The target is a DUF5348 domain-containing protein from Clostridium.

Target sequence (residues written without a prefix): MILGYNDDLKRYGVLDFDLWVKGKEGLNCGQSLEVFINGEWVKDRIERKNDGTWYLVNNNQICGTGDYRDSIEGLKVRFN

Starting antibody Fv (heavy chain H: and light chain L:, each numbered sequentially): VH: QVQLQQSGPELEKPGASVKISCKASGYTFTNYFINWVKQSHGKSLEWIGLINSSGRFASYNQKFRGKATLTVDKSSSTAYMDLLSLTSEDSAVYFCARSGASETAFKYWGSGTPVTVSS VL: DIELTQSPAIMSASPGEKVTMTCSASSSVRSIHWYQQKSGTSPKRWIYDTSKLASGVPGRFSGSGSGNSYSLTISSVEAEDDATYYCQQLNDAPATFGSGTKVEIK

Co-folded model of the target and the binder:
């Protein structure tokens, strides 16, 4: 599962390949999750700034390799 | 009506590069992915990768890493694929196809762009 | 990668015959999608989510299966069904297609 930005909701949601996961089309601000970074699953939380920008609290400068372009879009995520 | 207009046929020499376009119209471009698919003559379809409407996220078939680069010009609602270091094995028809969000499978396809790499 | 094996590669049928083609996945998938492609044209979404017919697809087409084994059936073929049919999985990246079943109508 990966993070995708839902333009209709102005929120990040969760994608299974290219389809919204039911019930996760738009995550709440402060949602806890795990993110796959540098070969490891790490605990984090997704939040939104007042200007509408979304970020990861613990990993706010994530750059993808090959598949990602200077955003949190497309990061692998899972929920406990 | 949803349309994906692809650029015309390409004839290139080995070692050259080519840039193929896929212009979207008839829908809100920012809500979907553009996929790229290779079809070699007499062969099955191969998924190259996808890119979102902002161009910030692309996912590639590992087989095509270093061969294909996907980009988007959001202002013109156009997706692009660059093919690098062409060889005869790159001779194929290349399709773009819309997918995403709440739409199952590839509902809309471009007409295809033939690429011929001559010896 | 999930490999999709289609069988047969080529089949001939006369109008009115029932034909069935198969798509075998190397790993279990949640569903299979099918595309029809006529010579010189783009693929068309034909059957999605294993059994749902795309808009405009005749009712003589059906899809079924689960896990590793899926099929597309045409209950009574017509001349317009002369095409190649491809299965697809979107369960895991990379997305993959089968090699196709070419249906030739006599």
């Amino acid at each position: 599962m990966i993070l995708g930005y839902n333009d209709d909701l102005k929120r990040y949601g969760v994608l299974d390949f290219d389809l919204w996961v039911k019930g996760k089309e738009g995550l709440n601000c402060g949602q806890s999750l795990e993110v796959f970074i540098n070969g490891e699953w790490v605990k984090d939380r997704i939040e939104r700034k007042n200007d509408g920008t979304w970020y990861l609290v613990n990993n706010n400068q994530i750059c993808g390799t090959g598949d990602y372009r200077d955003s949190i879009e497309g990061l692998k995520v899972r929920f406990n | 009506q949803v349309q994906l207009q692809q650029s015309g046929p390409e004839l290139e020499k080995p070692g050259a590069s080519v840039k193929i376009s896929c212009k979207a119209s008839g829908y809100t471009f920012t809500n979907y992915f553009i996929n790229w698919v290779k079809q070699s003559h007499g062969k099955s379809l191969e998924w190259i990768g996808l890119i979102n409407s902002s161009g910030r996220f692309a996912s590639y078939n590992q087989k095509f890493r270093g061969k294909a680069t996907l980009t988007v010009d959001k202002s013109s609602s156009t997706a692009y694929m660059d093919l690098l270091s062409l060889t005869s094995e790159d001779s194929a028809v290349y399709f773009c196809a819309r997918s995403g969000a709440s739409e199952t499978a590839f509902k809309y396809w471009g007409s295809g762009t033939p690429v011929t790499v001559s010896s | 990668d999930i490999e999709l094996t289609q069988s047969p590669a080529i089949m001939s049928a006369s109008p009115g015959e029932k034909v069935t083609m198969t798509c075998s996945a190397s790993s279990s998938v949640r569903s299979i999608h099918w595309y029809q492609q006529k010579s010189g044209t783009s693929p068309k979404r034909w059957i999605y989510d294993t059994s749902k017919l795309a808009s405009g697809v005749p009712g003589r087409f059906s899809g079924s299966g689960s896990g590793n084994s899926y099929s597309l059936t045409i209950s009574s073929v017509e001349a317009e069904d002369d095409a190649t049919y491809y299965c697809q999985q979107l369960n895991d990246a990379p997305a993959t297609f089968g090699s196709g079943t070419k249906v030739e109508i006599k």

All structures and binding effects described here are predicted by models, and none is an experimental finding.

## Variant 1: H:S99

H:S99->R, in CDR-H3, is predicted to be strongly beneficial. The serine hydrogen-bonds to the target's D18, whereas arginine bonds to the D18 backbone and packs against D18 and L19. A long cationic side chain plausibly suits this acidic loop.

The pose also shifts. H:N35 gains a hydrogen bond to D18, H:S54 bonds to D7, and H:T104 packs against D16. Meanwhile, H:N52 and H:R56 lose their links to E73, and H:G55 its backbone bond to R69. The benefit may therefore reflect the whole rearrangement. This variant becomes the current lead.

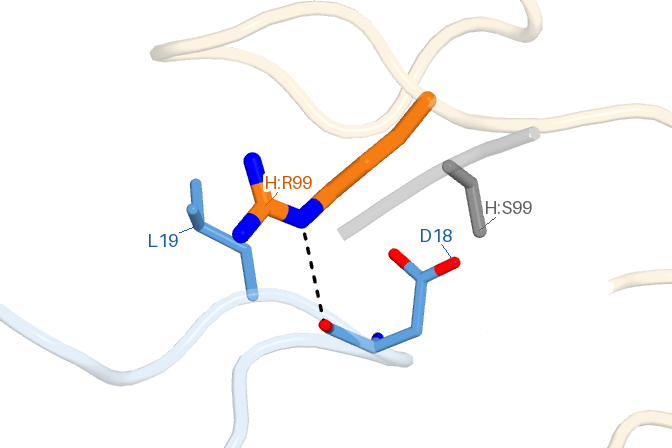
H:S99->R beside D18 and L19, with the old binder laid onto the new pose, the old side chain gray, the new one orange and target residues blue. The close-ups each come from a single predicted structure, whose polar contacts are dashed; some don't hold up in repeat predictions, and the text doesn't count them.

## Variant 2: H:R99 and H:A101

The pair H:R99->F and H:A101->M underperforms badly in silico and is dropped. In the lead, the arginine holds D18 and L19, while the alanine only grazes L19. The variant has no reliable pose, so its contacts cannot be read. Phenylalanine cannot replace arginine's hydrogen bonding, but the bulkier methionine may also contribute.

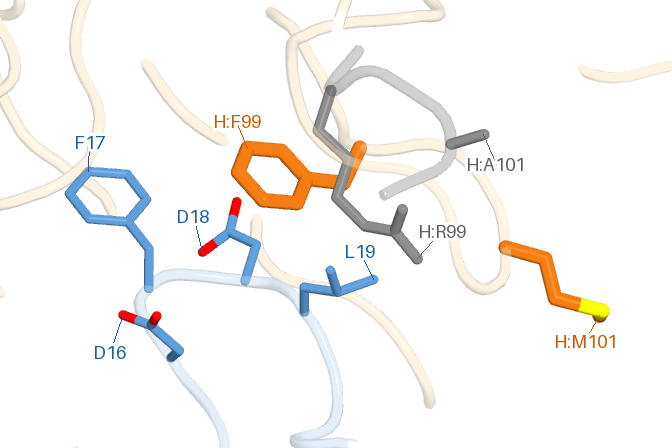
H:R99->F and H:A101->M near the target's D16, F17, D18 and L19.

## Variant 3: H:S59 and L:D92

Together, H:S59->R and L:D92->G are predicted to be neutral, and the lead stands. The CDR-H2 serine has no lasting target contact, whereas arginine reaches I2. Glycine gives up the CDR-L3 aspartate's faint contact with K76. Elsewhere, H:N35 packs against F17 and H:F57 against I2. These changes may be individually minor, or they may cancel.

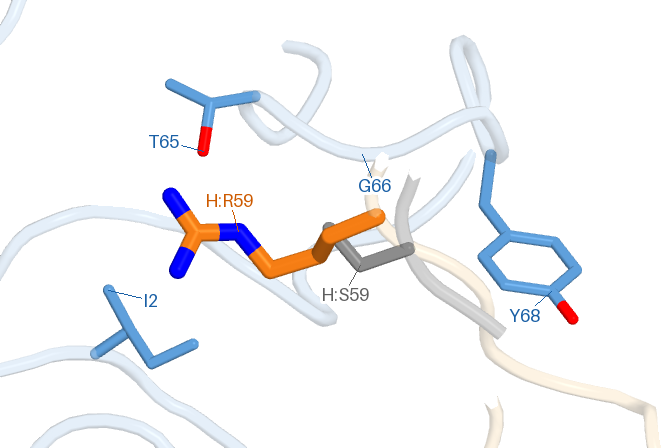
H:S59->R with the target's I2, T65, G66 and Y68.

## Variant 4: H:R56

H:R56->N, in CDR-H2, is predicted to be strongly deleterious and is discarded. Arginine forms a salt bridge with D7, but the shorter, uncharged asparagine only brushes Y68 and E73. The H:S54 bond to D7 and the H:T104 packing against D16 also disappear. The arginine's charge and reach probably help seat this lead against the acidic surface.

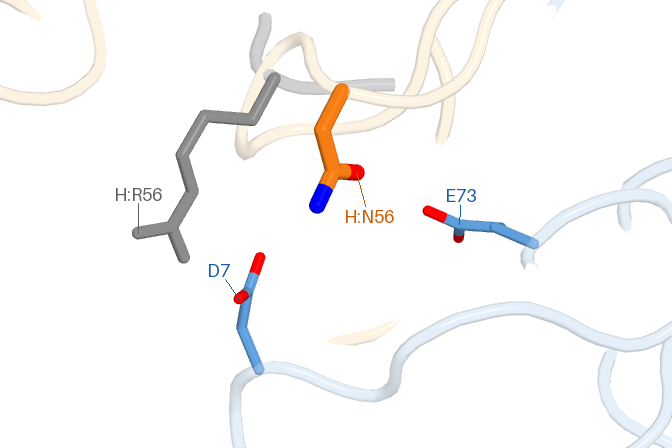
H:R56->N alongside the target's D7 and E73.

## Variant 5: H:N52 and H:A58

With H:N52->K and H:A58->T, both in CDR-H2, the design outperforms the lead in silico. The asparagine scarcely reaches D7. Lysine forms salt bridges with D7 and E73 and hydrogen-bonds to the backbone of Y5, placing a positive charge between acidic side chains. Threonine, like the alanine before it, only skims D67. The contacts point toward lysine, although neither mutation is tested alone. Both enter the current lead.

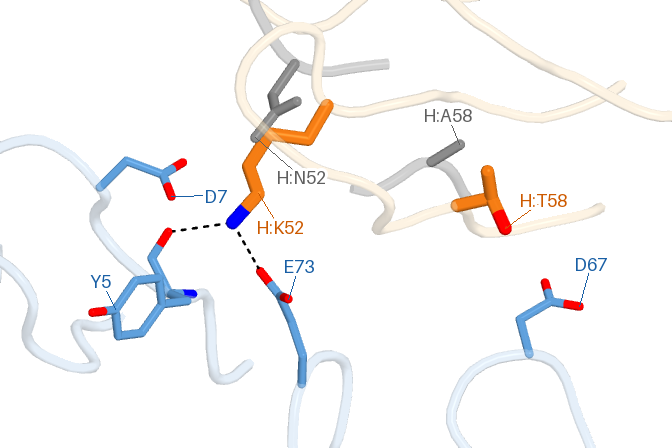
H:N52->K and H:A58->T among the target's Y5, D7, D67 and E73.

## Variant 6: H:R99

H:R99->P underperforms in silico, so arginine stays. In this lead, arginine adds a salt bridge with D18 to its backbone bond and packing. Proline still packs against D18 and L19 but makes neither polar interaction. H:F57 gains contact with I2, while H:Y60 loses contact with D67. Packing alone appears insufficient at position 99.

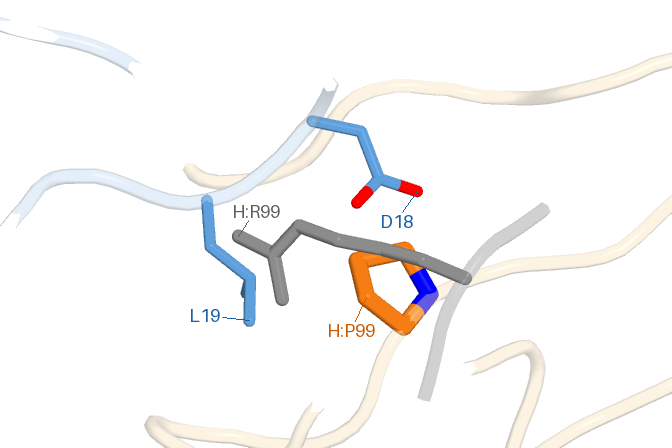
H:R99->P next to the target's D18 and L19.

## Variant 7: H:R99

The mutation H:R99->G is predicted to be highly deleterious and is rejected. Glycine barely meets D18, forfeiting arginine's packing as well as its polar interactions. A new hydrogen bond from H:N31 to D8 does not compensate. The penalty exceeds that of proline, suggesting that filling the space beside D18 and L19 has value of its own.

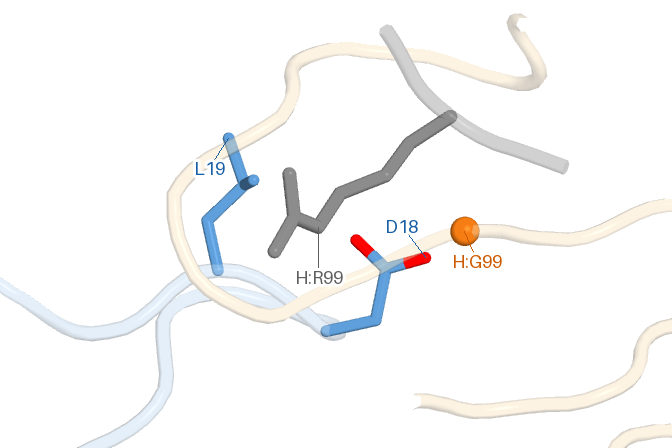
H:R99->G in the region of the target's D18 and L19.

## Variant 8: H:S59

In silico, H:S59->N performs about as well as the lead, which is retained. Serine makes no steady contact, and asparagine merely grazes T65. Together with the earlier arginine variant, this suggests a tolerant position at the edge of the interface.

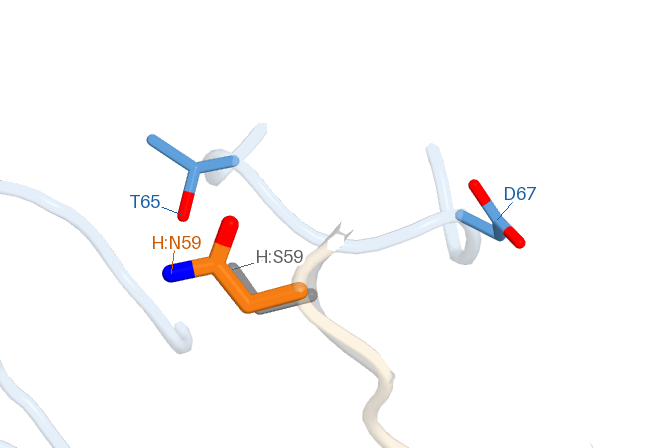
H:S59->N near the target's T65 and D67.

## Variant 9: H:G55 and H:E103

Combining H:G55->K with H:E103->H is predicted to be severely deleterious, and neither is kept. In the lead, the CDR-H2 glycine has no stable target contact, and the CDR-H3 glutamate only brushes L19. The variant cannot be placed with confidence, and those sparse contacts do not explain the loss. Making the binder more positive evidently does not guarantee a better prediction against this acidic surface.

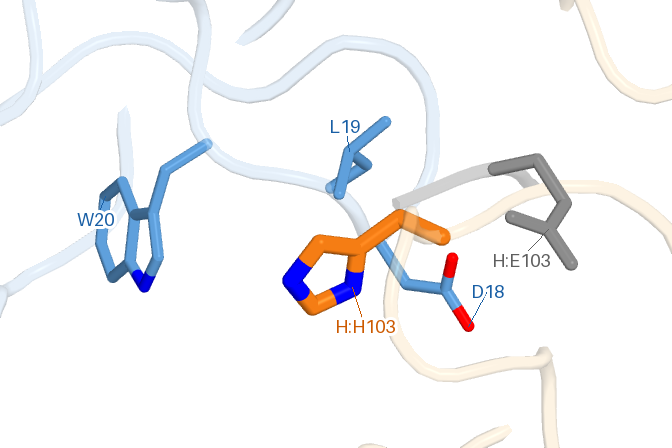
H:E103->H near D18, L19 and W20, with the variant laid onto the earlier design's pose.

## Variant 10: H:N35 and L:R30

A variant carrying H:N35->L and L:R30->T underperforms by a wide margin in silico, leaving the lead unchanged. The CDR-H1 asparagine hydrogen-bonds to D18, and the CDR-L1 arginine forms a salt bridge with D16. No dependable pose emerges after the exchange. Leucine has no polar side-chain group and threonine no charge, so the aspartates flanking F17 probably lose useful partners. Either mutation could dominate.

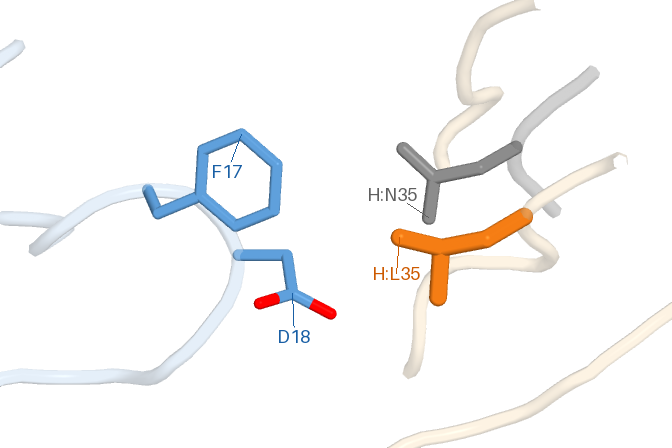
H:N35->L by the target's F17 and D18.

## Variant 11: H:K52 and H:T104

H:K52->Y paired with H:T104->K is predicted to be deleterious and is set aside. Tyrosine packs against W20 but surrenders the original lysine's links to Y5, D7 and E73. In CDR-H3, the new lysine preserves threonine's packing against D16 and L19 and adds a salt bridge with D16. The likeliest reading is that this bridge cannot repay the loss at position 52, though the effects are not separated.

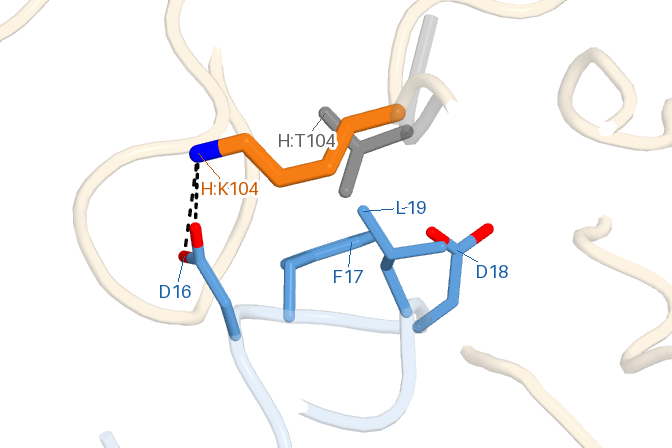
H:T104->K facing the target's D16, F17, D18 and L19.

## Variant 12: H:L50 and L:A93

The combination of H:L50->F and L:A93->F is predicted to be beneficial. In CDR-H2, leucine packs against F17, and phenylalanine extends that contact to D18. In CDR-L3, alanine hardly touches F17, whereas phenylalanine packs against both F17 and I2. H:F57 also gains contact with I2. The larger rings plausibly enclose these hydrophobic target residues more fully, although their separate contributions are unknown. Both are carried into the current lead.

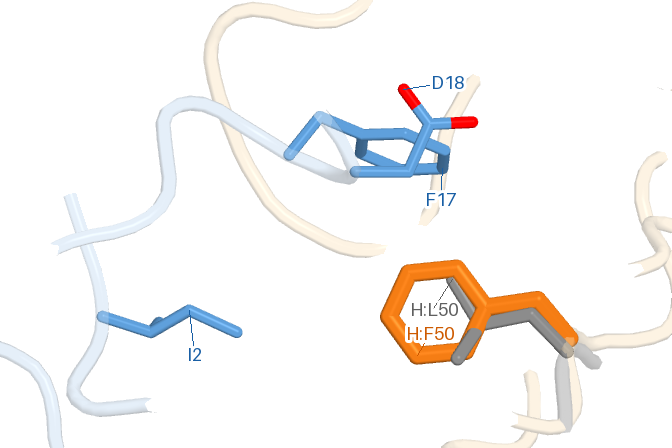
H:L50->F with the target's I2, F17 and D18.

## Variant 13: H:R99 and L:R30

Introducing H:R99->Y and L:R30->Q gives a variant that greatly underperforms in silico and is not pursued. The lead's arginines engage D18 and L19 from the heavy chain and D16 from the light chain. Their replacements can hydrogen-bond but are uncharged, and the resulting pose is too uncertain to interpret. Losing positive charge beside both aspartates is a plausible cause, with neither mutation isolated.

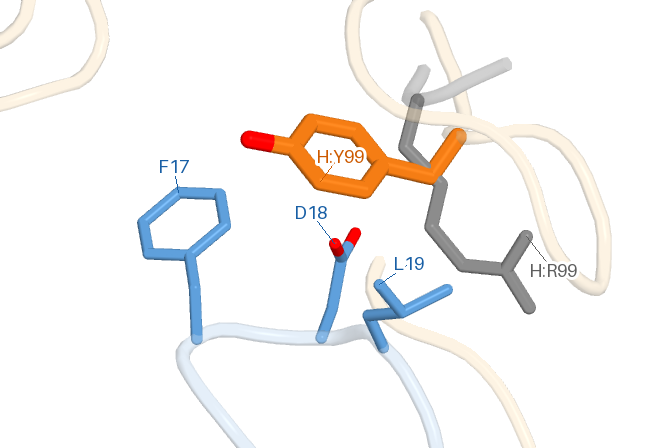
H:R99->Y near the target's F17, D18 and L19.

## Variant 14: H:G55

H:G55->N outperforms the lead in silico and replaces it. Where glycine makes no persistent contact, asparagine hydrogen-bonds to E73. H:R99 regains its salt bridge with D18, which comes and goes between models, while H:K52 loses its bridge with D7. A compact amide seems well placed to meet E73. The earlier lysine here came with another mutation, so it does not establish a size limit.

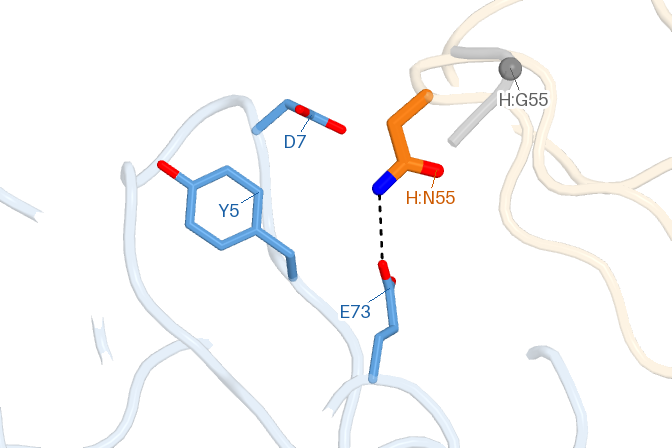
H:G55->N beside the target's Y5, D7 and E73.

## Variant 15: H:F33

In CDR-H1, H:F33->Y is predicted to be deleterious, and phenylalanine is retained. Both rings pack against L15 and D18, and the added hydroxyl finds no hydrogen-bond partner on the target. Elsewhere, H:F57 loses its packing against I2, and L:D92 loses a salt bridge that it makes with K76 in this lead. The hydroxyl may disturb the fit, but the local contacts do not show how.

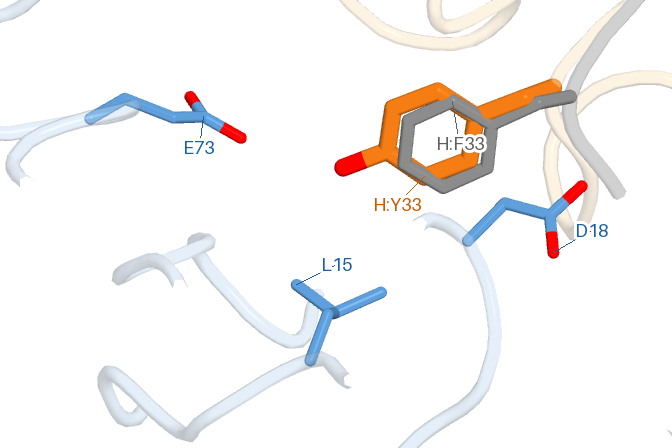
H:F33->Y with the target's L15, D18 and E73.

## Variant 16: H:R99 and H:T104

H:R99->G together with H:T104->F underperforms markedly in silico, and the lead is unchanged. Glycine again gives up arginine's hold on D18 and L19, while phenylalanine packs against L19 much as threonine does. H:A101 gains backbone hydrogen bonds with D18 and W20, but the bridge from L:D92 to K76 is lost. Glycine alone carried a large penalty in an earlier lead and probably accounts for much of this one.

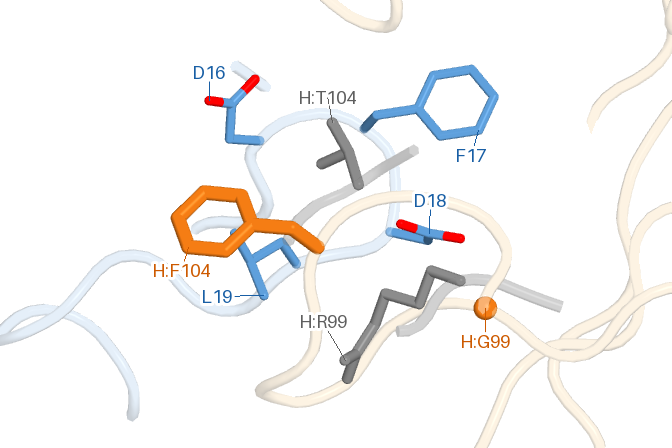
H:R99->G and H:T104->F along the target's D16, F17, D18 and L19.

## Variant 17: H:T104

On its own, H:T104->R is predicted to be neutral and is not adopted. Arginine keeps threonine's packing against L19 and adds a salt bridge with D16, while H:S54 packs against D7. However, the bridges from H:R99 to D18 and from L:D92 to K76 disappear. The new ion pair appears to be traded for existing ones, at an aspartate that L:R30 already serves.

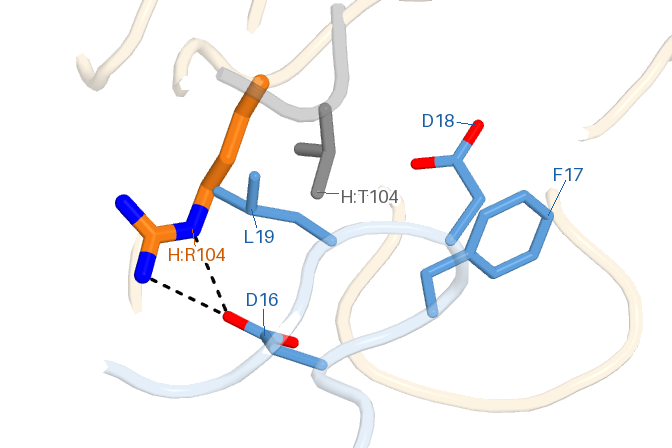
H:T104->R opposite the target's D16, F17, D18 and L19.

## Variant 18: L:A95

L:A95->I, in CDR-L3, underperforms in silico, so alanine remains. Both side chains pack against F17, and H:N35 gains contact with that ring in the variant. The contacts alone do not explain the penalty. A branched side chain may crowd a pocket that is already well filled.

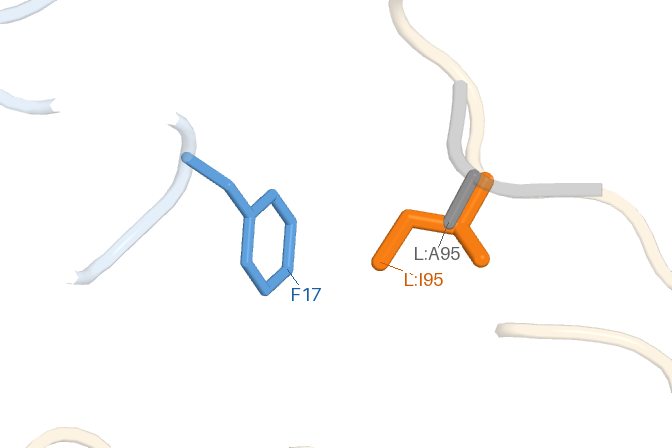
L:A95->I against the target's F17.

## What the predictions favor

The best design overall is variant 14, which carries H:L50->F, H:N52->K, H:G55->N, H:A58->T, H:S99->R and L:A93->F. It far outperforms the starting antibody in silico, and its interface is modelled with confidence.

Final sequence: VH: QVQLQQSGPELEKPGASVKISCKASGYTFTNYFINWVKQSHGKSLEWIGFIKSSNRFTSYNQKFRGKATLTVDKSSSTAYMDLLSLTSEDSAVYFCARRGASETAFKYWGSGTPVTVSS VL: DIELTQSPAIMSASPGEKVTMTCSASSSVRSIHWYQQKSGTSPKRWIYDTSKLASGVPGRFSGSGSGNSYSLTISSVEAEDDATYYCQQLNDFPATFGSGTKVEIK

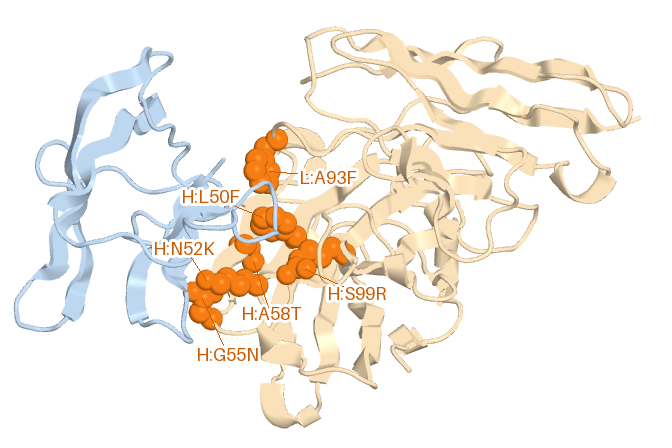
The final complex, with the target pale blue, the binder pale orange and side chains that differ from the start shown as orange spheres.

The predictions favor a hydrophobic pocket for the target's F17, bordered by partners for its acidic residues. H:W47, H:F50, H:F106, L:L90, L:F93 and L:A95 line that pocket, while L:F93 and H:F57 cover I2. Phenylalanines at H:50 and L:93 are favored as a pair, but L:95 prefers alanine to isoleucine, and H:33 prefers phenylalanine to tyrosine beside L15.

The clearest preference is for arginine at H:99, where it combines charge, hydrogen bonding and packing at D18 and L19. H:N35 and L:R30 complete the polar contacts with D18 and D16, although their replacements are tested only in combinations. In CDR-H2, the models favor lysine at H:52 and asparagine at H:55 facing E73, supported by hydrogen bonds from H:S54 to D7 and H:T58 to D67. H:R56 is also worth keeping, given the large predicted cost of replacing it in an earlier lead, even though it is not among the final contacts.

The changes to avoid are those that strip these charged and polar partners or add bulk at L:95. Extra positive charge at H:59 or H:104 brings no predicted gain in the variants tried, so a new contact is best judged alongside whatever it displaces.